Interface mutations in an antibody Fv designed against a Thalassospira DUF4404 protein

The starting design is an antibody Fv modelled against the C-terminal helix and nearby loops of a DUF4404 domain-containing protein from Thalassospira. All structures and binding outcomes here are computed rather than measured.

Target sequence: MSDLTNMIAAAIEAFNTIDAKYQMADINTQAKLSDTRNQAATALVKLRDKQLEQDTSINEADIAEMDQLTAQIKNGAALQKDFADFLGILAKYVAV

Starting Fv: VH: EVQLVESGGGLVQPGGSLRLSCAASGFTDDIYFIHWVRQSPGKGLEWVARIIPLSDSTRYADSVKGRFTISADTSKNTAYLQMNSLRAEDTAIYYCSRNTVMTGQAMDYWGQGTLVTVSS VL: DIQMTQSPILLSASVGDRVTITCRASQDIGNQLAWYQQRTNGSPRLLIYSASSLHSGVPSRFSGSRSGTDFTLTISSLQPEDIADYYCQQTYSYPFTFGAGTKVEIK

Binder residues carry H: for the heavy chain or L: for the light chain, target residues have no prefix, and numbering is sequential along each chain.

H:Ile31, H:Phe33 and H:Leu54 cover a helical face formed by Gln80, Ala84, Leu87, Gly88 and Ala91. In CDR-H3, H:Val101 pairs with the backbone of Val96, while H:Gln105 joins L:Gln32, L:Tyr92 and L:Phe96 around Lys92. Hydrogen bonds link H:Ser55 to Asp85 and L:Asp28 to Ser57, and salt bridges link H:Arg59 to Glu65 and L:Arg66 to Asp55.

The first variant combines H:F33H with L:Y92D and ranks far worse than the starting design. Originally, H:Phe33 rests on Gly88 and Ala91, and L:Tyr92 lies against Ser57 and Asn59. The variant has no reliable placement, possibly because both replacements offer smaller, more polar packing surfaces.

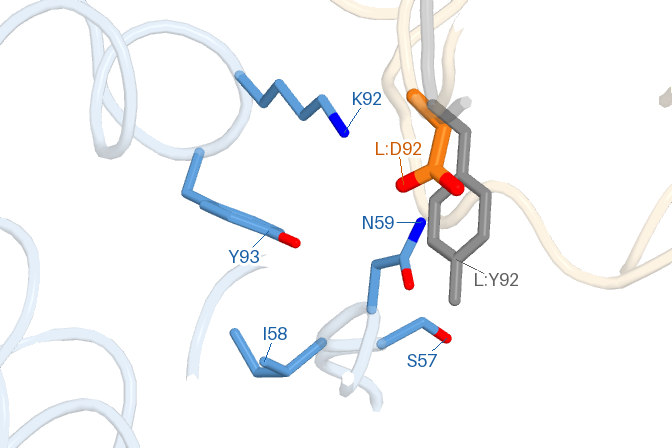
L:Y92D on the earlier pose, with the old side chain gray, the new one orange, and target residues including Ser57, Asn59 and Lys92 blue. Only one of the repeated predictions is pictured each time, with dashes for its possible hydrogen bonds; a bond that most other predictions lack is treated as absent in the text.

L:T91N, in CDR-L3, is strongly disfavored by the calculation. The threonine only grazes Lys92, yet with asparagine the complex cannot be modelled with confidence. So slight a contact does not explain the result.

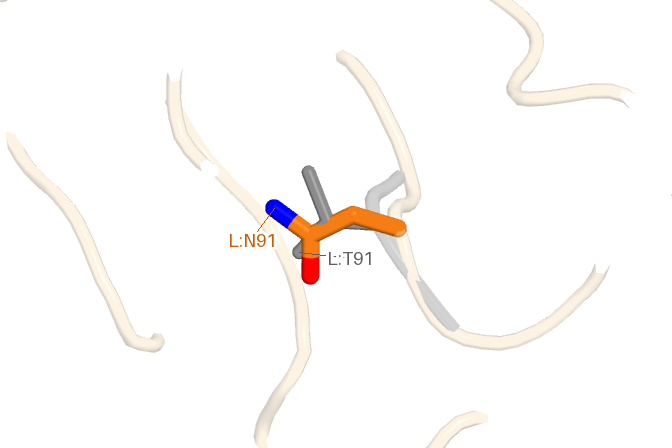
L:T91N, with no target residue near enough to be drawn.

With H:S57K and H:Q105K together, predicted affinity is much lower. H:Ser57 sits at the edge of Asp85, and H:Gln105 lies against Ala91 and Lys92. The new contacts are uncertain. A positive charge beside Lys92 may be repelled, but the two mutations are not tested separately.

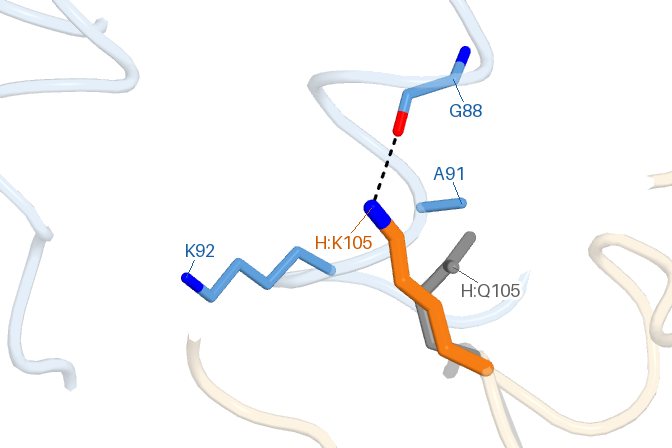
H:Q105K beside Gly88, Ala91 and Lys92.

The variant carrying H:R59G and L:T91Y is expected to be a much weaker binder. Glycine cannot form the arginine's salt bridge with Glu65, and tyrosine adds a large ring where threonine just reaches Lys92. Either could explain why no dependable binding mode emerges.

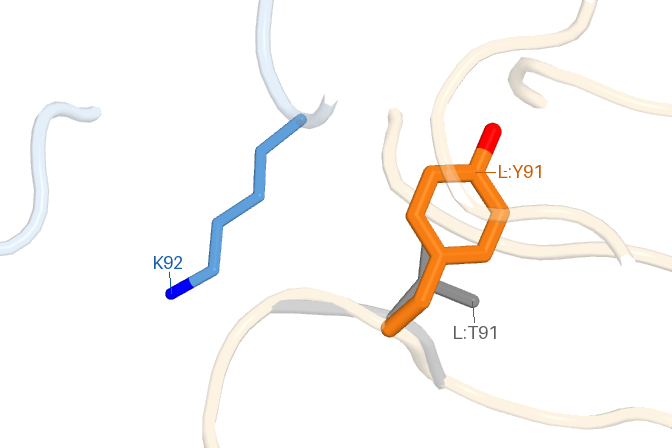
L:T91Y near Lys92, overlaid on the earlier pose.

Pairing H:V101D with L:T91A makes the modelled interaction much weaker. H:Val101 has nonpolar contacts with Ala91 and Val96, a setting where burying a carboxylate is probably costly. Alanine also trims the side chain near Lys92, and without a trustworthy structure its share is unknown.

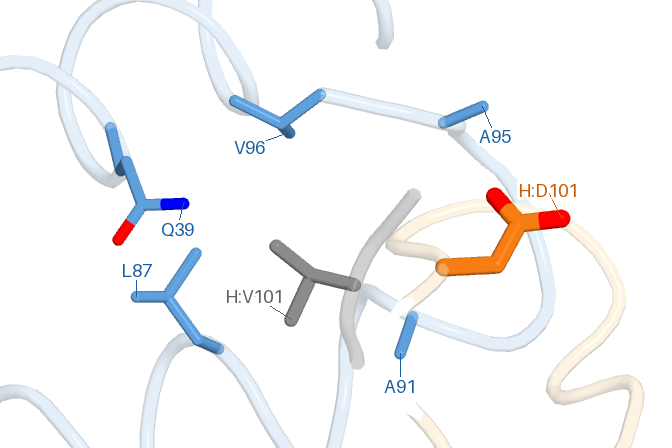
H:V101D on the earlier pose, among Leu87, Ala91, Ala95 and Val96.

H:S57Y, in CDR-H2, ranks far worse. The serine makes only marginal contact with Asp85, and the tyrosine variant cannot be placed reliably. Both large replacements tried here occur in disfavored variants, which suggests limited room.

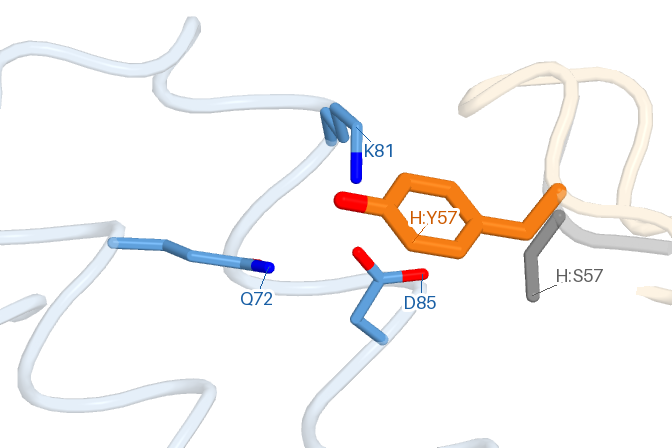
H:S57Y superimposed on the earlier pose near Gln72, Lys81 and Asp85.

For H:V101S alone, predicted affinity is much lower. Serine could in principle keep the backbone hydrogen bond with Val96, but the binding geometry becomes uncertain. Together with the aspartate variant, this suggests that valine's branched, nonpolar side chain helps seat the loop against Ala91 and Val96.

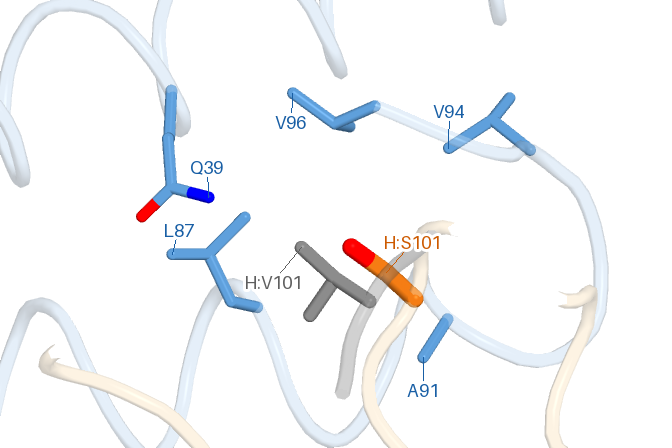
H:V101S on the earlier pose, with Leu87, Ala91, Val94 and Val96.

The calculation strongly disfavors L:Q32Y in CDR-L1. Glutamine fits against Lys92 and Tyr93, whereas tyrosine yields no well-defined complex. A rigid ring may not fit the space used by a slender, flexible amide.

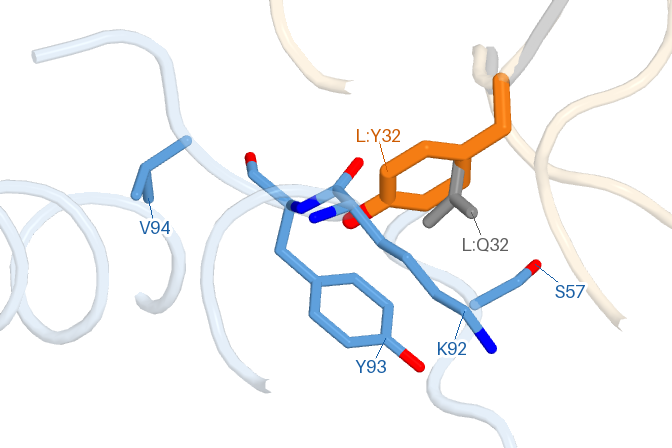
L:Q32Y overlaid on the earlier pose beside Ser57, Lys92, Tyr93 and Val94.

L:D28Y with L:Y92K ranks far worse, so the starting design remains the current lead. Both original residues meet Ser57, the aspartate through a hydrogen bond and the tyrosine through packing that extends to Asn59. The new contacts cannot be assigned, though losing the ring at L:92 is one plausible cause.

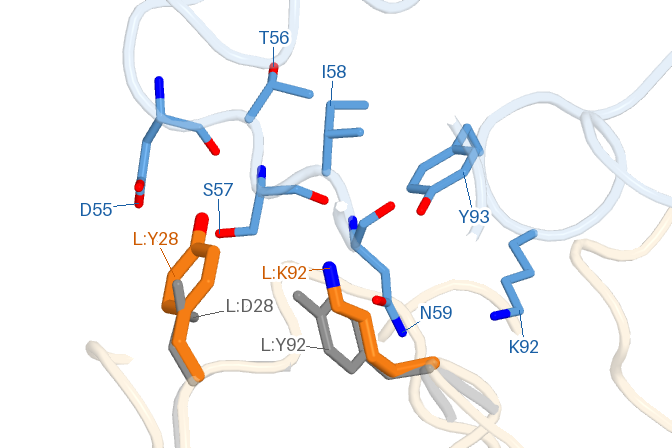
L:Y92K and L:D28Y on the earlier pose, with Asp55 through Asn59, Lys92 and Tyr93.

H:G104A, in CDR-H3, ranks far better and becomes the current lead. Glycine lightly contacts Ala91 and Lys92, and alanine makes similarly light contact with Ala91, Val94 and Ala95. Elsewhere, L:Tyr92 gains hydrogen bonds to the backbone of Ile58 and Asn59, while H:Phe33 loses its contact with Ala91. Since the methyl group adds little direct packing, it may act by restricting the loop and adjusting how the Fv sits.

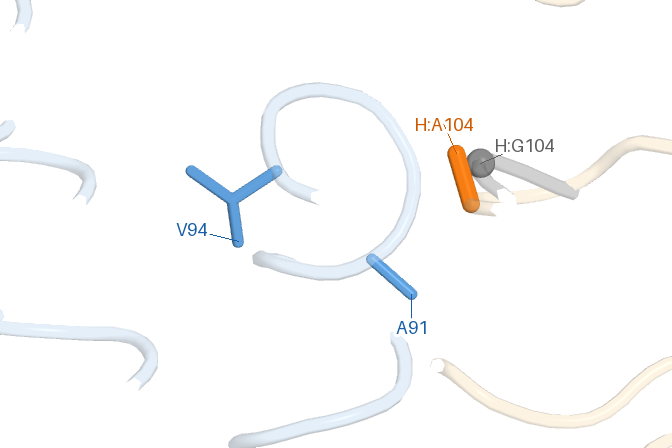
H:G104A next to Ala91 and Val94.

Adding H:R59T and L:G30M to this lead makes the modelled interaction much weaker. Threonine removes the charge that pairs with Glu65, and methionine adds bulk where glycine skims Ser57. No reliable complex results. Both variants lacking H:Arg59 are disfavored, consistent with a useful salt bridge, although each carries a second mutation.

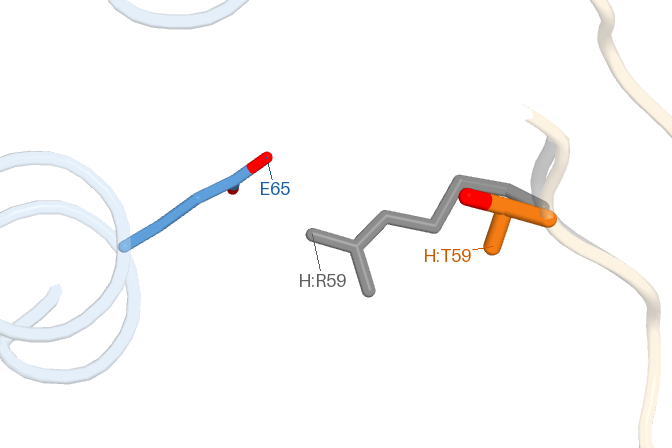
H:R59T and Glu65, shown on the earlier pose.

The combination of H:S55R and L:G30R is expected to be a much weaker binder. In the current lead, H:Ser55 lies against Lys81 and hydrogen-bonds to Asp85. The variant adopts a different pose, in which H:Arg55 forms a salt bridge with Glu65, bonds to the Gly88 backbone and contacts Gly88 and Ile89. L:Arg30 brushes Thr42 and Val45 instead of Ser57. These new contacts apparently do not compensate for leaving the original arrangement.

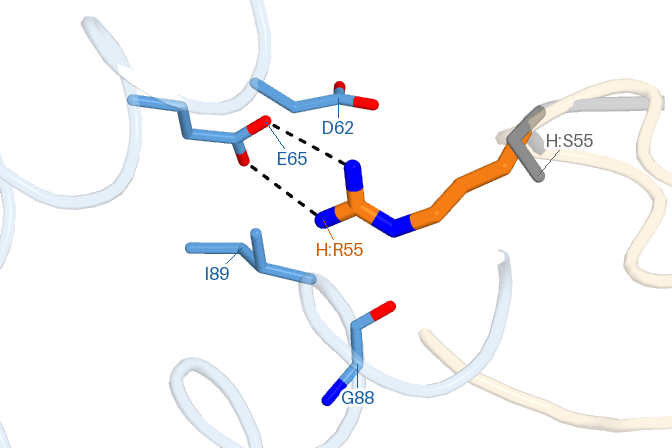
H:S55R with Asp62, Glu65, Gly88 and Ile89, the earlier binder overlaid on the variant's pose.

H:F33Y together with H:A104V is strongly disfavored by the calculation. H:Phe33 lies directly over Gly88, and H:Ala104 sits near Ala91, Val94 and Ala95. Both mutations enlarge side chains facing the target, so crowding is plausible, but the structure is too uncertain to locate a clash.

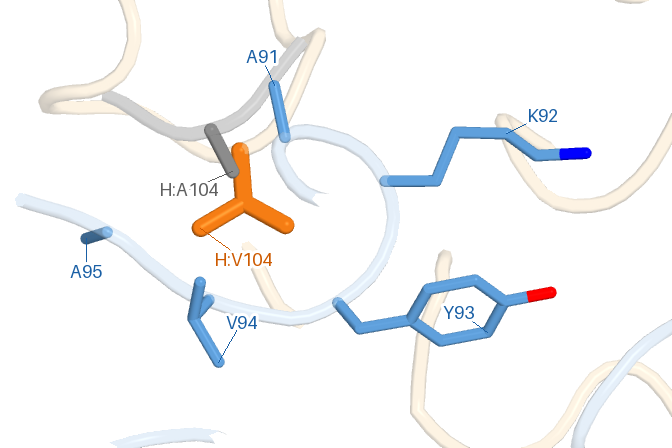
H:A104V alongside Ala91 through Ala95.

With H:I31F and L:Y92F, predicted affinity is higher, and both mutations are carried forward. In CDR-H1, H:Phe31 keeps the isoleucine's contacts with Ala84 and Leu87 and exchanges Thr36 for Gly88, where the lack of a side chain may leave room for a flat ring. L:Phe92 gives up the hydroxyl's bonds to Ile58 and Asn59, but retains the packing from Ser57 to Asn59 and its own backbone bonds to Asn59 and Lys92. H:Phe33 regains Ala91, H:Leu54 adds a backbone hydrogen bond to Gln80, and H:Val101 loses contact with Leu87. Neither mutation can be credited alone.

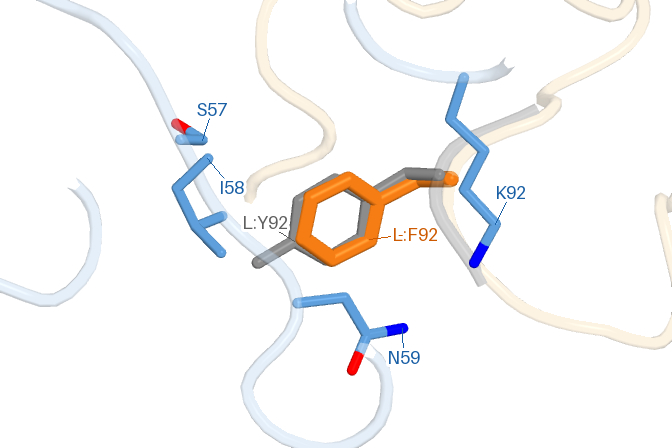
L:Y92F with Ser57, Ile58, Asn59 and Lys92.

L:D28L ranks about the same as the current lead and is not retained. Leucine loses the aspartate's hydrogen bond and only grazes Ser57. Meanwhile, the backbone of L:Gly30 bonds to Ser57 and L:Tyr94 gains contact with Lys92, which may offset the loss.

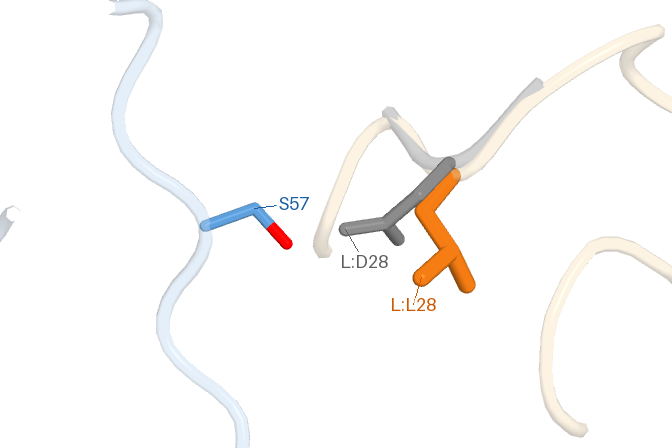
L:D28L beside Ser57.

The modelled interaction gets weaker with H:I52T in CDR-H2. Isoleucine lightly contacts Ala84 and Gly88, whereas threonine has no persistent target contact, and H:Phe31 also loses Gly88. The larger nonpolar side chain may therefore support the packing around it, and it stays in the lead.

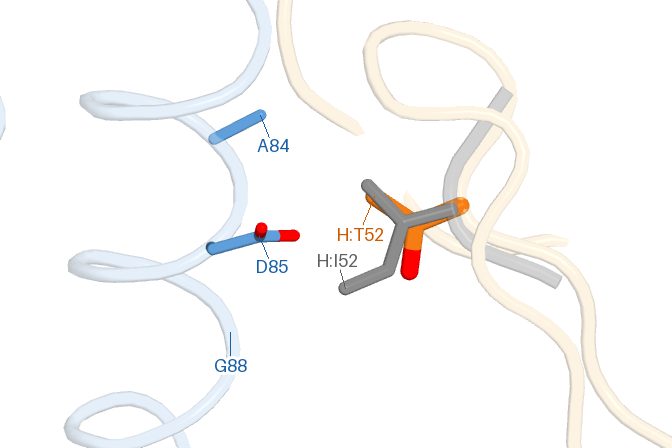
H:I52T near Ala84, Asp85 and Gly88.

H:Q105G is favored by the calculation and is kept. Glutamine's packing against Ala91 and Lys92 dwindles to slight contact, and H:Val101 loses Ala91, but H:Ala104 gains a backbone-to-backbone hydrogen bond with Val94. Glycine may give the loop the room or flexibility to make this pairing, which the lysine tried earlier would not offer.

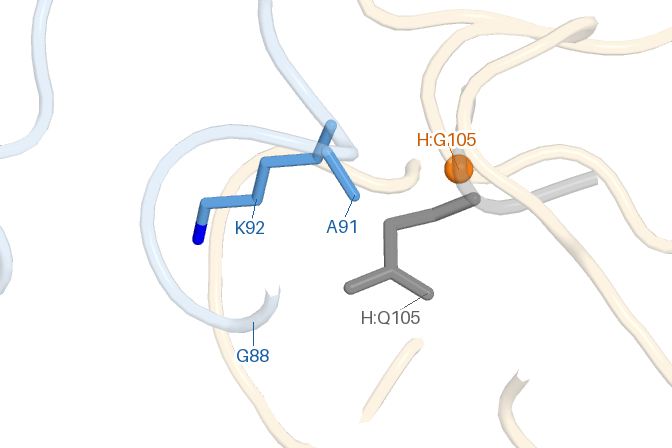
H:Q105G with Gly88, Ala91 and Lys92.

The best design overall carries H:I31F, H:G104A, H:Q105G and L:Y92F. It ranks far better than the starting design, and its interface is predicted with confidence.

Final Fv: VH: EVQLVESGGGLVQPGGSLRLSCAASGFTDDFYFIHWVRQSPGKGLEWVARIIPLSDSTRYADSVKGRFTISADTSKNTAYLQMNSLRAEDTAIYYCSRNTVMTAGAMDYWGQGTLVTVSS VL: DIQMTQSPILLSASVGDRVTITCRASQDIGNQLAWYQQRTNGSPRLLIYSASSLHSGVPSRFSGSRSGTDFTLTISSLQPEDIADYYCQQTFSYPFTFGAGTKVEIK

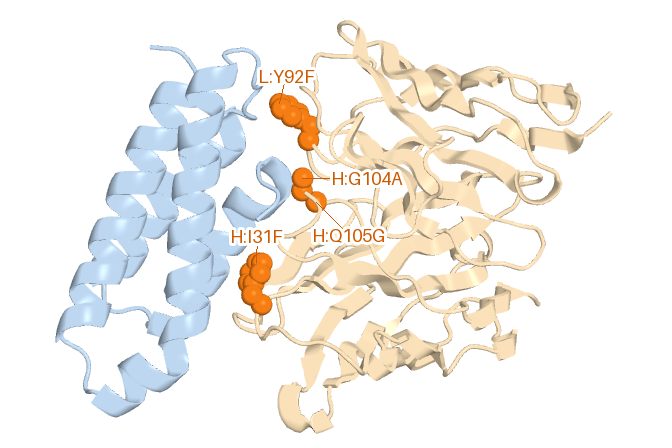
The final complex, with the target pale blue, the binder pale orange and the side chains that differ from the start as orange spheres.

Against this target, the predictions favor nonpolar cover over the helix from Gln80 to Ala91, supplied by H:Phe31, H:Phe33 and H:Leu54 with support from H:Ile52. In CDR-H3 they favor valine at H:101, alanine at H:104 and glycine at H:105, a combination that pairs backbones with Val94 and Val96. On the light chain, they favor glutamine at L:32 beside Lys92 and Tyr93, threonine at L:91, and an aromatic ring at L:92 against Ser57 to Asn59, with no hydroxyl required. Small serines at H:55 and H:57 bond to Asp85, and H:Arg59 and L:Arg66 pair with Glu65 and Asp55, while L:28 tolerates either aspartate or leucine. Single mutations argue against smaller polar residues at H:52 and H:101, tyrosine at H:57 or L:32, and asparagine at L:91. Paired mutations suggest, less directly, avoiding the loss of H:Arg59, a charge at L:92, and long side chains at H:55 or L:30.